User: The target is small nuclear ribonucleoprotein E: MAYRGQAQKVQKVMVQPINLIFRYLQNRSRIQVWLYEQVNMRIEGCIIGFDEYMNLVLDDAEEIHSKTKSRKQLGRIMLKGDNITLLQSVSN

The starting antibody Fv, with heavy (HC) and light (LC) chains each numbered sequentially: VH: QVQLVQSGAEVKKPGSSVKVSCKASGYTFTSADISWVRQAPGQGLEYLGYIVPEVIIPNYNEKFKGRVTITADKSTSTAYMELSSLRSEDTAVYYCARPDSSSSSGNNEDVWGQGTMVTVSS VL: DVVMTQSPLSLPVTLGQPASISCRSSQSVVDDGGNNRLNWFQQRPGQSPRRLIYKASNRDSGVPDRFSGSGSGTDFTLKISRVEAEDVGVYYCMQDMKLPDTFGQGTKLEIK

Predicted complex (target, then binder):
């Protein structure tokens, strides 16, 4: 299932190198994902797969709203790579 | 009912390849991963890798040095595992498995294929 | 690779008595969410494996409540409160914290 948040104006941010994403996968890391033109929220989940177009499959995913800090459970989702601006580990 | 049905037993010569099929039914094929596990006669379980059928992305156990290829065909709900440059120590039962059909709220249950015996002998 | 070490490797048990199987990992199998990524599988003679326990202590659907899992970090235990004849087989622990997934050597449970 694909997810799409509401678009917002944001400066484009450089996407993390593919080899870092592979390391997240190998360690079953929980990651946070920022989406293009979306400043109000981010997606958090455990990476279980990705492809050469940076499409991601996240397990136990959540939508996190920036101001309210509320979390919405999403389960397993796919994020389209062309919508991703930044990835980072939850554990820093 | 949820089922994984594998292709039949194979006898192969060293240096050749084998491709084992795993046909899924009874659930939405793209909703869960397919893993491959083998078991040499009288031995324990050994993980080969998995594929995420939704995006056709495999991940492999590096022990097999690029000899394993895992693919999926969404149109036939079938996963495949191919092992090349076969050696006698590759003689094993090869299983496909779906870890479970539910993520957050449903029943948790794995499903395994019946296994495919691959014998490598000269 | 994360090495999983089981003990005992052979476990003869009298019907109706408890059984306990230990599994130790070479490194922590706790994920970023605090879950112990440790699973227990049963393989009855001549059959495919079946998962019994996931995330260290959660029983899969249809698994009898005489099976329970416990432990955290690197040390885990599978317990059967009263062994039945149908419990004969080999039991494996498996970690899915760090790829590749790895299994313990197996514990063969037999009725004596």
């Amino acid at each position: 299932m694909a997810y799409r948040g509401q678009a917002q104006k944001v400066q484009k941010v450089m996407v993390q190198p593919i080899n870092l994403i592979f390391r997240y996968l190998q360690n079953r890391s929980r990651i946070q994902v920022w989406l293009y033109e979306q400043v109000n929220m981010r997606i958090e989940g455990c990476i279980i797969g990705f492809d050469e177009y940076m499409n991601l499959v996240l397990d136990d995913a959540e939508e996190i709203h920036s101001k309210t800090k509320s979390r919405k459970q999403l389960g397993r989702i796919m994020l389209k790579g062309d919508n991703i601006t930044l990835l980072q580990s939850v554990s820093n | 009912q949820v089922q994984l049905v594998q292709s039949g037993a194979e006898v192969k010569k060293p240096g050749s390849s084998v491709k084992v099929s795993c046909k899924a039914s009874g659930y939405t094929f793209t909703s869960a991963d397919i893993s491959w596990v083998r078991q040499a006669p009288g031995q324990g379980l050994e993980y080969l890798g998995y594929i995420v059928p939704e995006v056709i992305i495999p991940n492999y156990n590096e022990k097999f040095k690029g000899r394993v290829t895992i693919t999926a065909d969404k149109s036939t709900s079938t996963a495949y595992m191919e092992l090349s440059s076969l050696r006698s120590e590759d003689t094993a039962v090869y299983y496909c498995a779906r870890p479970d059909s539910s993520s957050s709220s449903g029943n948790n249950e794995d499903v395994w294929g019946q296994g495919t015996m691959v014998t490598v002998s000269s | 690779d994360v090495v999983m070490t089981q003990s005992p490797l052979s476990l003869p048990v009298t019907l109706g008595q408890p059984a306990s199987i230990s599994c130790r990992s070479s490194q922590s199998v706790v994920d970023d969410g605090g879950n112990n990524r440790l699973n227990w599988f049963q393989q009855r003679p001549g059959q495919s494996p079946r998962r019994l326990i996931y995330k260290a202590s959660n029983r899969d659907s249809g698994v009898p409540d005489r099976f329970s899992g416990s432990g955290s970090g690197t040390d885990f235990t599978l317990k059967i409160s009263r062994v039945e004849a149908e419990d004969v087989g080999v039991y494996y622990c498996m970690q899915d914290m760090k790829l590749p997934d790895t299994f313990g050597q197996g514990t063969k449970l037999e009725i004596k």

Expert: All structures and binding outcomes here are predicted from modeled complexes, not measured.

User: HC Val52, in CDR-H2, rests against target Val57. How does valine 52 to glutamine affect binding strength?

Expert: Predicted binding weakens, so the starting design remains the incumbent. The glutamine cannot be placed reliably, but a polar amide probably suits this hydrophobic contact poorly.

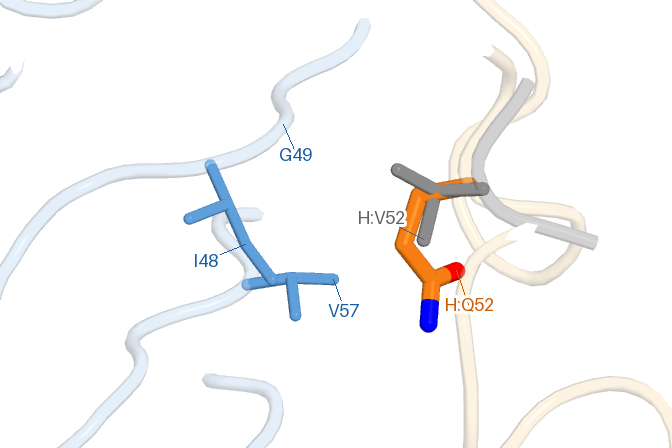
HC valine 52 (gray) to glutamine (orange), with target Ile48, Gly49 and Val57 in blue. In every panel, a dashed line is a polar contact in that particular model; the text follows the consensus of the predictions, so the two can differ.

User: LC Gly33, in CDR-L1, makes no consistent contact. Does glycine 33 to arginine improve complementarity?

Expert: Yes, modeled binding improves, and this mutant becomes the incumbent. The arginine lies against target Arg30 and forms a salt bridge with target Glu62, which apparently outweighs repulsion between the arginines. Elsewhere, HC Ile57 trades target Asp51 for Gly49, and HC Val52 loses target Val57.

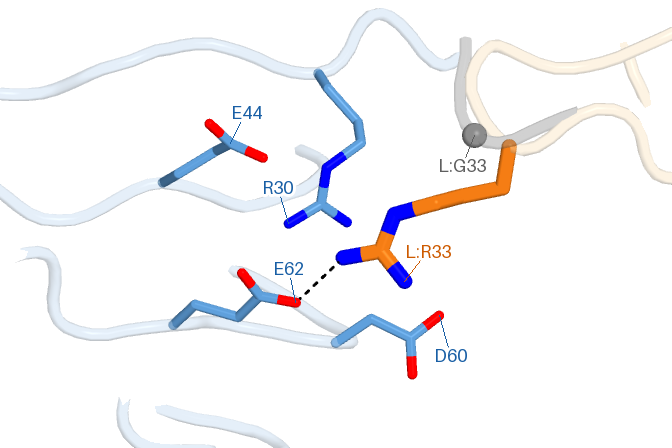
LC glycine 33 to arginine, with target Arg30, Glu44, Asp60 and Glu62.

User: LC Met97, in CDR-L3, grazes target Gln26, Asn27 and Arg28. What happens with methionine 97 to arginine?

Expert: Binding is predicted to go up, and the mutation is carried forward. Arginine hydrogen-bonds to the backbone of target Asn27, plausibly anchoring a loose contact. LC Arg37 also no longer sits near the like-charged target Arg28.

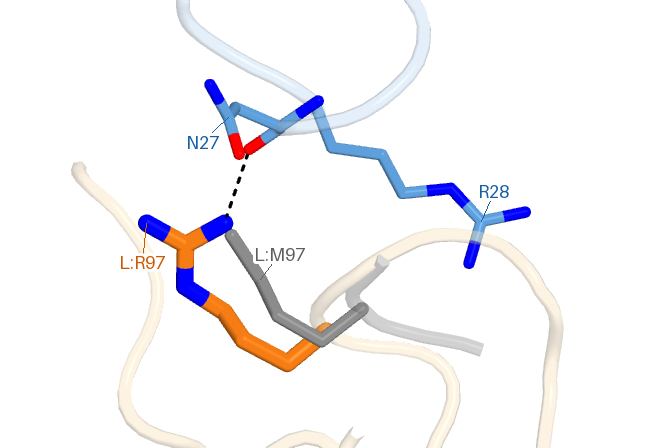
LC methionine 97 to arginine, with target Asn27 and Arg28.

User: Neighboring LC Lys98 brushes the same three target residues. Which way, if any, does lysine 98 to asparagine move binding?

Expert: Downward, in the prediction, so lysine stays. Asparagine skims only target Gln26 and Asn27, and LC Arg37 is again close to target Arg28. That repulsion may contribute, since the faint direct contacts explain little.

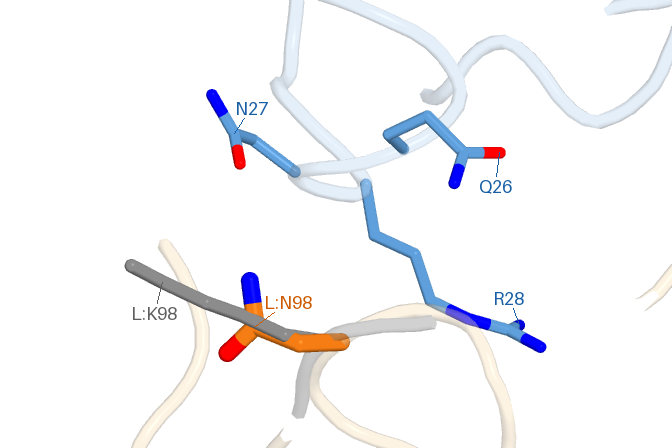
LC lysine 98 to asparagine, with target Gln26, Asn27 and Arg28.

User: LC Arg97 hydrogen-bonds to the backbone of target Asn27. What is the impact of arginine 97 to leucine?

Expert: Computed binding strength falls sharply, and the incumbent stands. Leucine only grazes target Gln26, Asn27 and Arg28, and its side chain cannot donate a hydrogen bond. LC Lys98 gains one to target Asn27, apparently without making up the loss.

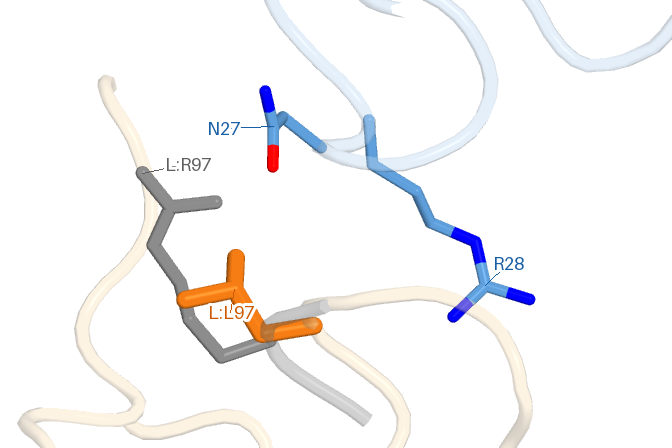
LC arginine 97 to leucine, with target Asn27 and Arg28.

User: LC Leu99, in CDR-L3, nestles against target Leu25, Gln26 and Arg28, sharing a backbone hydrogen bond with Gln26. Does leucine 99 to glutamate improve the fit?

Expert: No, predicted binding worsens, so leucine stays. Glutamate keeps the backbone bond and adds a salt bridge to target Arg28, but loses target Leu25. Hydrophobic contact seems worth more here than another charge pair.

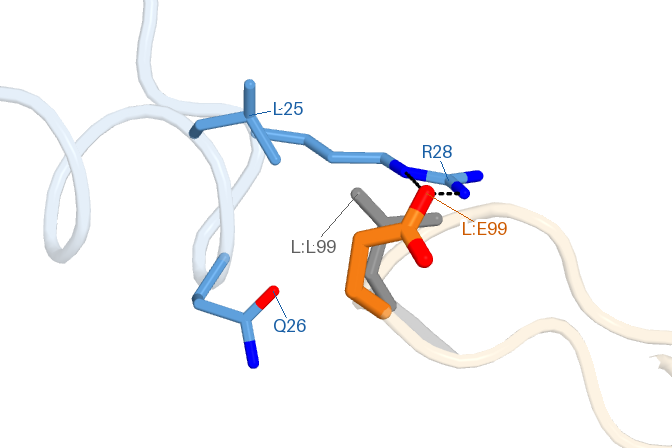
LC leucine 99 to glutamate, with target Leu25, Gln26 and Arg28.

User: In the incumbent, LC Arg33 lies against target Arg30 and pairs with target Asp60 and Glu62. What happens on reverting arginine 33 to glycine?

Expert: Binding is expected to go down, so arginine is retained. Glycine holds no lasting contact, and losing the salt bridges and packing is the likely cost.

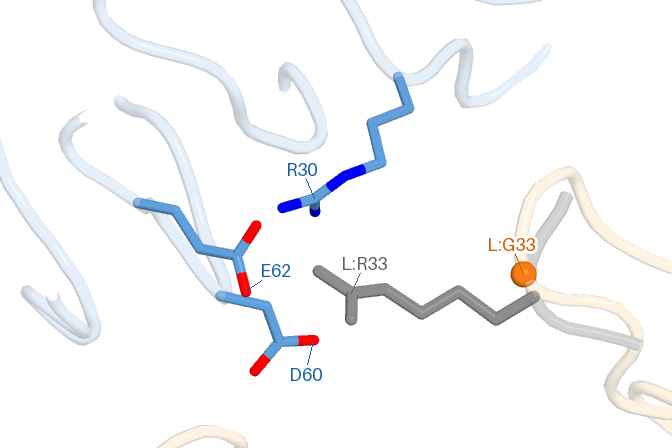
LC arginine 33 to glycine, with target Arg30, Asp60 and Glu62.

User: Starting from those same contacts, in what direction does LC arginine 33 to lysine move binding?

Expert: Modeled binding stays about level, leaving the incumbent in place. Lysine keeps the contact with target Arg30 and the bridge to target Glu62, though not Asp60. A long, positive side chain reaching that glutamate appears sufficient.

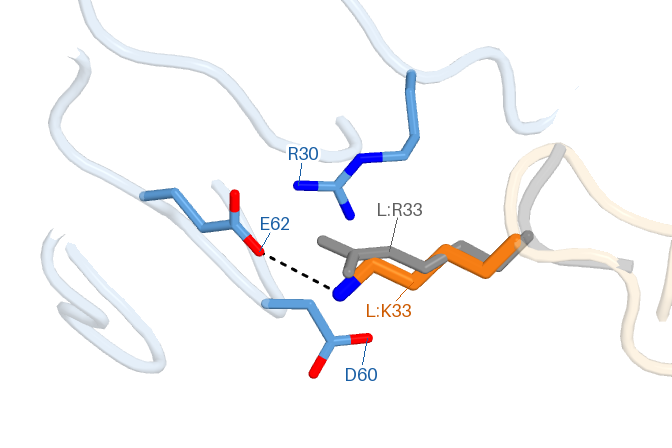
LC arginine 33 to lysine, with target Arg30, Asp60 and Glu62.

User: HC Val52 now sits against target Ile48. What does valine 52 to isoleucine do to binding strength?

Expert: Predicted strength increases, making this mutant the incumbent. Isoleucine touches both Ile48 and Val57 on the target's strands, so its extra carbon probably fills out this hydrophobic patch.

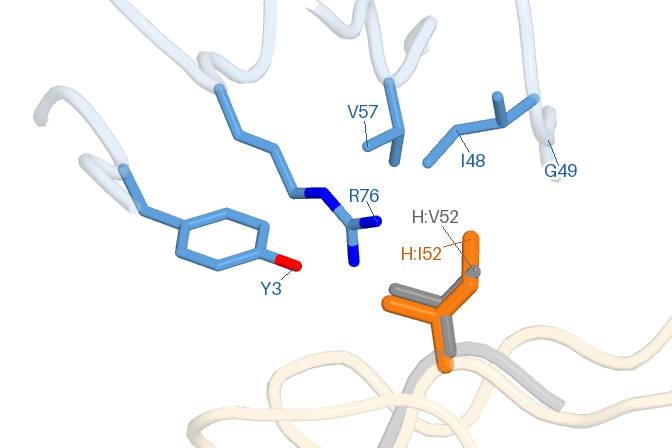
HC valine 52 to isoleucine, with target residues including Ile48, Gly49 and Val57.

User: HC Asp33, in CDR-H1, forms a salt bridge with target Arg76. Does aspartate 33 to tyrosine improve complementarity?

Expert: No, computed binding is far worse, and aspartate stays. Tyrosine leans on target Ile48 and Arg76, but a neutral ring seemingly cannot replace the charge pairing.

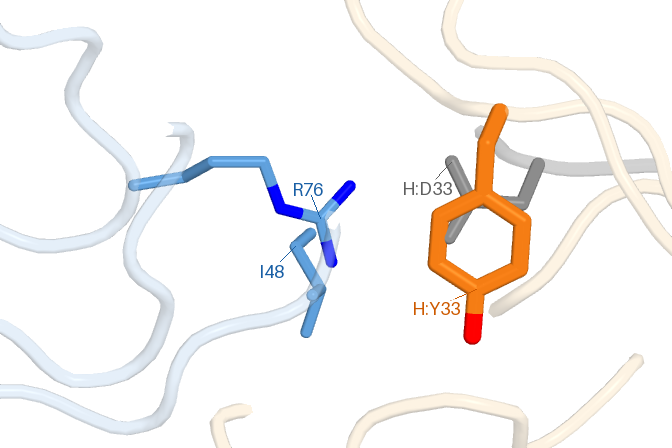
HC aspartate 33 to tyrosine, with target Ile48 and Arg76.

User: HC Glu54, in CDR-H2, has no stable target partner. What happens with glutamate 54 to glutamine?

Expert: Predicted binding stays put, as does the incumbent. Glutamine finds no partner either, suggesting that this charge matters little.

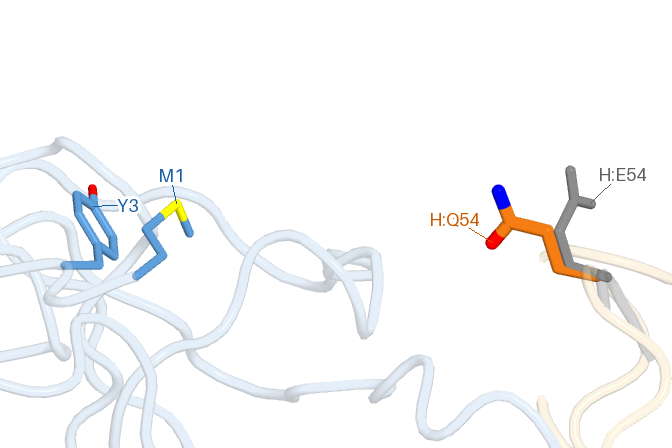
HC glutamate 54 to glutamine, with target Met1 and Tyr3.

User: HC Asn59, in CDR-H2, lightly touches target Leu25 and Gln26. Which way does asparagine 59 to tyrosine move binding?

Expert: Neither way appreciably, in the model, so asparagine remains. Tyrosine merely brushes target Leu25, and its bulk seems to add no useful packing.

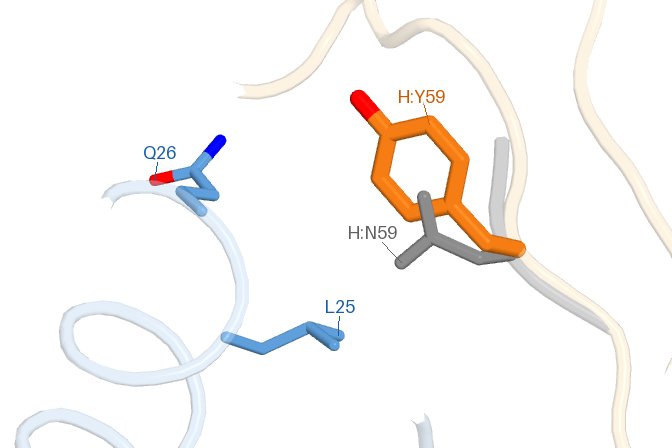
HC asparagine 59 to tyrosine, with target Leu25 and Gln26.

User: LC Asp32, in CDR-L1, contacts target Arg30 and Val90 and hydrogen-bonds to that arginine's backbone. What is the impact of aspartate 32 to serine?

Expert: Computed binding strength is essentially unaffected, and the incumbent holds. Serine scarcely reaches target Arg30, and LC Arg33 stops packing against that residue too. The contacts do not explain why these losses are tolerated.

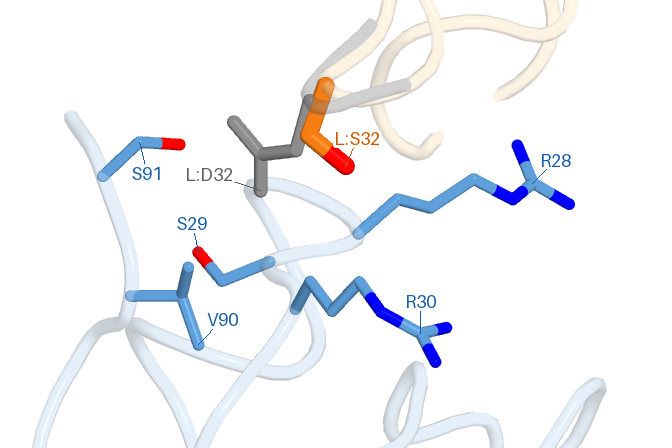
LC aspartate 32 to serine, with target residues including Arg30 and Val90.

User: HC Glu54 still lacks a consistent contact. Does glutamate 54 to aspartate improve the fit?

Expert: No, predicted binding is about the same, so glutamate stays. The shorter acid also fails to engage the target, which probably explains the indifference.

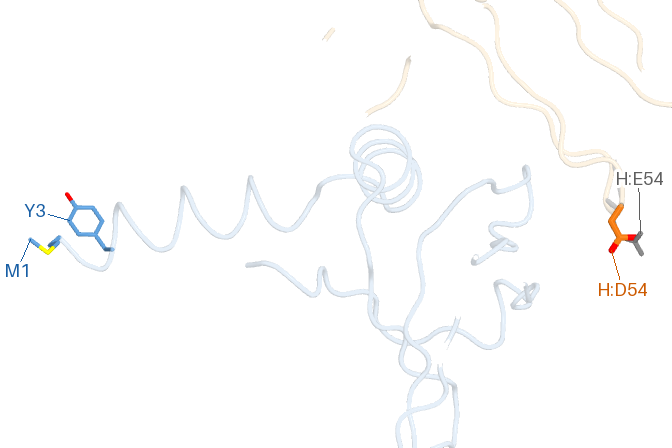
HC glutamate 54 to aspartate, with target Met1 and Tyr3.

User: HC Ile52 spans target Ile48 and Val57. What happens with isoleucine 52 to glutamine?

Expert: Binding is expected to drop, so isoleucine is kept. Glutamine reaches both residues, but probably pays for placing a polar group against hydrocarbon. Other contacts shift too: HC Ser31 gains a backbone hydrogen bond to target Arg76, for example, while HC Val55 loses target Met78 and HC Glu62 loses target Phe22.

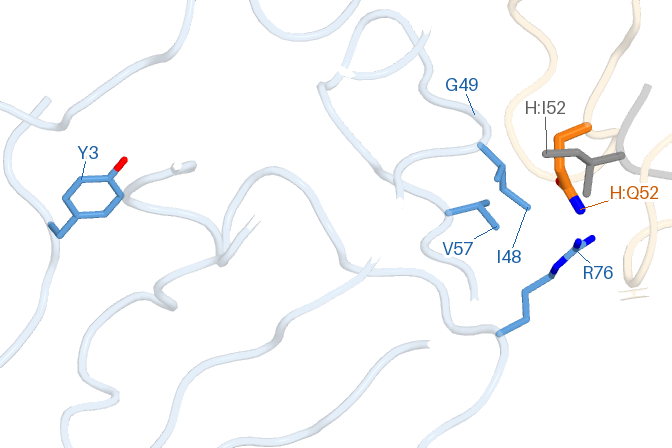
HC isoleucine 52 to glutamine, with target residues including Ile48, Val57 and Arg76.

User: Which design is best overall?

Expert: The incumbent combining LC glycine 33 to arginine, LC methionine 97 to arginine and HC valine 52 to isoleucine. It is predicted to bind far better than the start, with moderate confidence in the modeled interface.

Its sequence: VH: QVQLVQSGAEVKKPGSSVKVSCKASGYTFTSADISWVRQAPGQGLEYLGYIIPEVIIPNYNEKFKGRVTITADKSTSTAYMELSSLRSEDTAVYYCARPDSSSSSGNNEDVWGQGTMVTVSS VL: DVVMTQSPLSLPVTLGQPASISCRSSQSVVDDRGNNRLNWFQQRPGQSPRRLIYKASNRDSGVPDRFSGSGSGTDFTLKISRVEAEDVGVYYCMQDRKLPDTFGQGTKLEIK

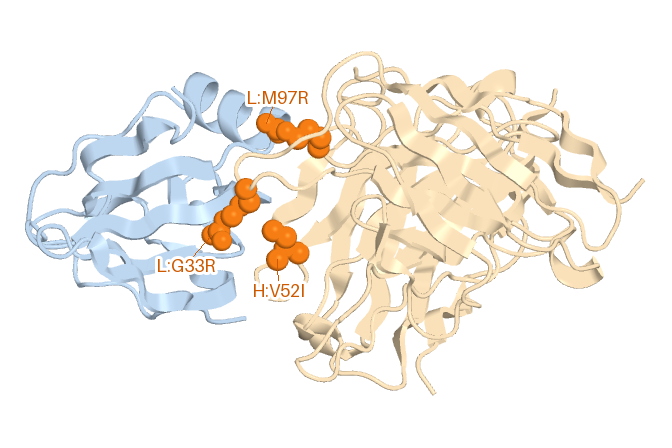
The whole final complex, with the target pale blue, the binder pale orange and the mutated side chains as orange spheres.

User: What does this target want from a binder?

Expert: The predictions favor an acid at HC 33 for target Arg76, and arginine at LC 97 for the backbone of target Asn27. At LC 33, either arginine or lysine serves to pair with target Glu62. They also favor hydrophobic side chains at two sites: isoleucine at HC 52 across target Ile48 and Val57, and leucine at LC 99 against target Leu25.

In the model, HC Tyr50 also bonds to the backbone of target Ile48, HC Ile57 covers target Gly49 and Phe50, and LC Asp101 pairs with target Arg28, though no mutant tests these. HC 54, HC 59 and LC 32 tolerate the substitutions tried.

The predictions disfavor glutamine at HC 52, glutamate at LC 99, glycine at LC 33 and asparagine at LC 98. Above all, they argue against trading the polar anchors at HC 33 and LC 97 for bulky, uncharged side chains.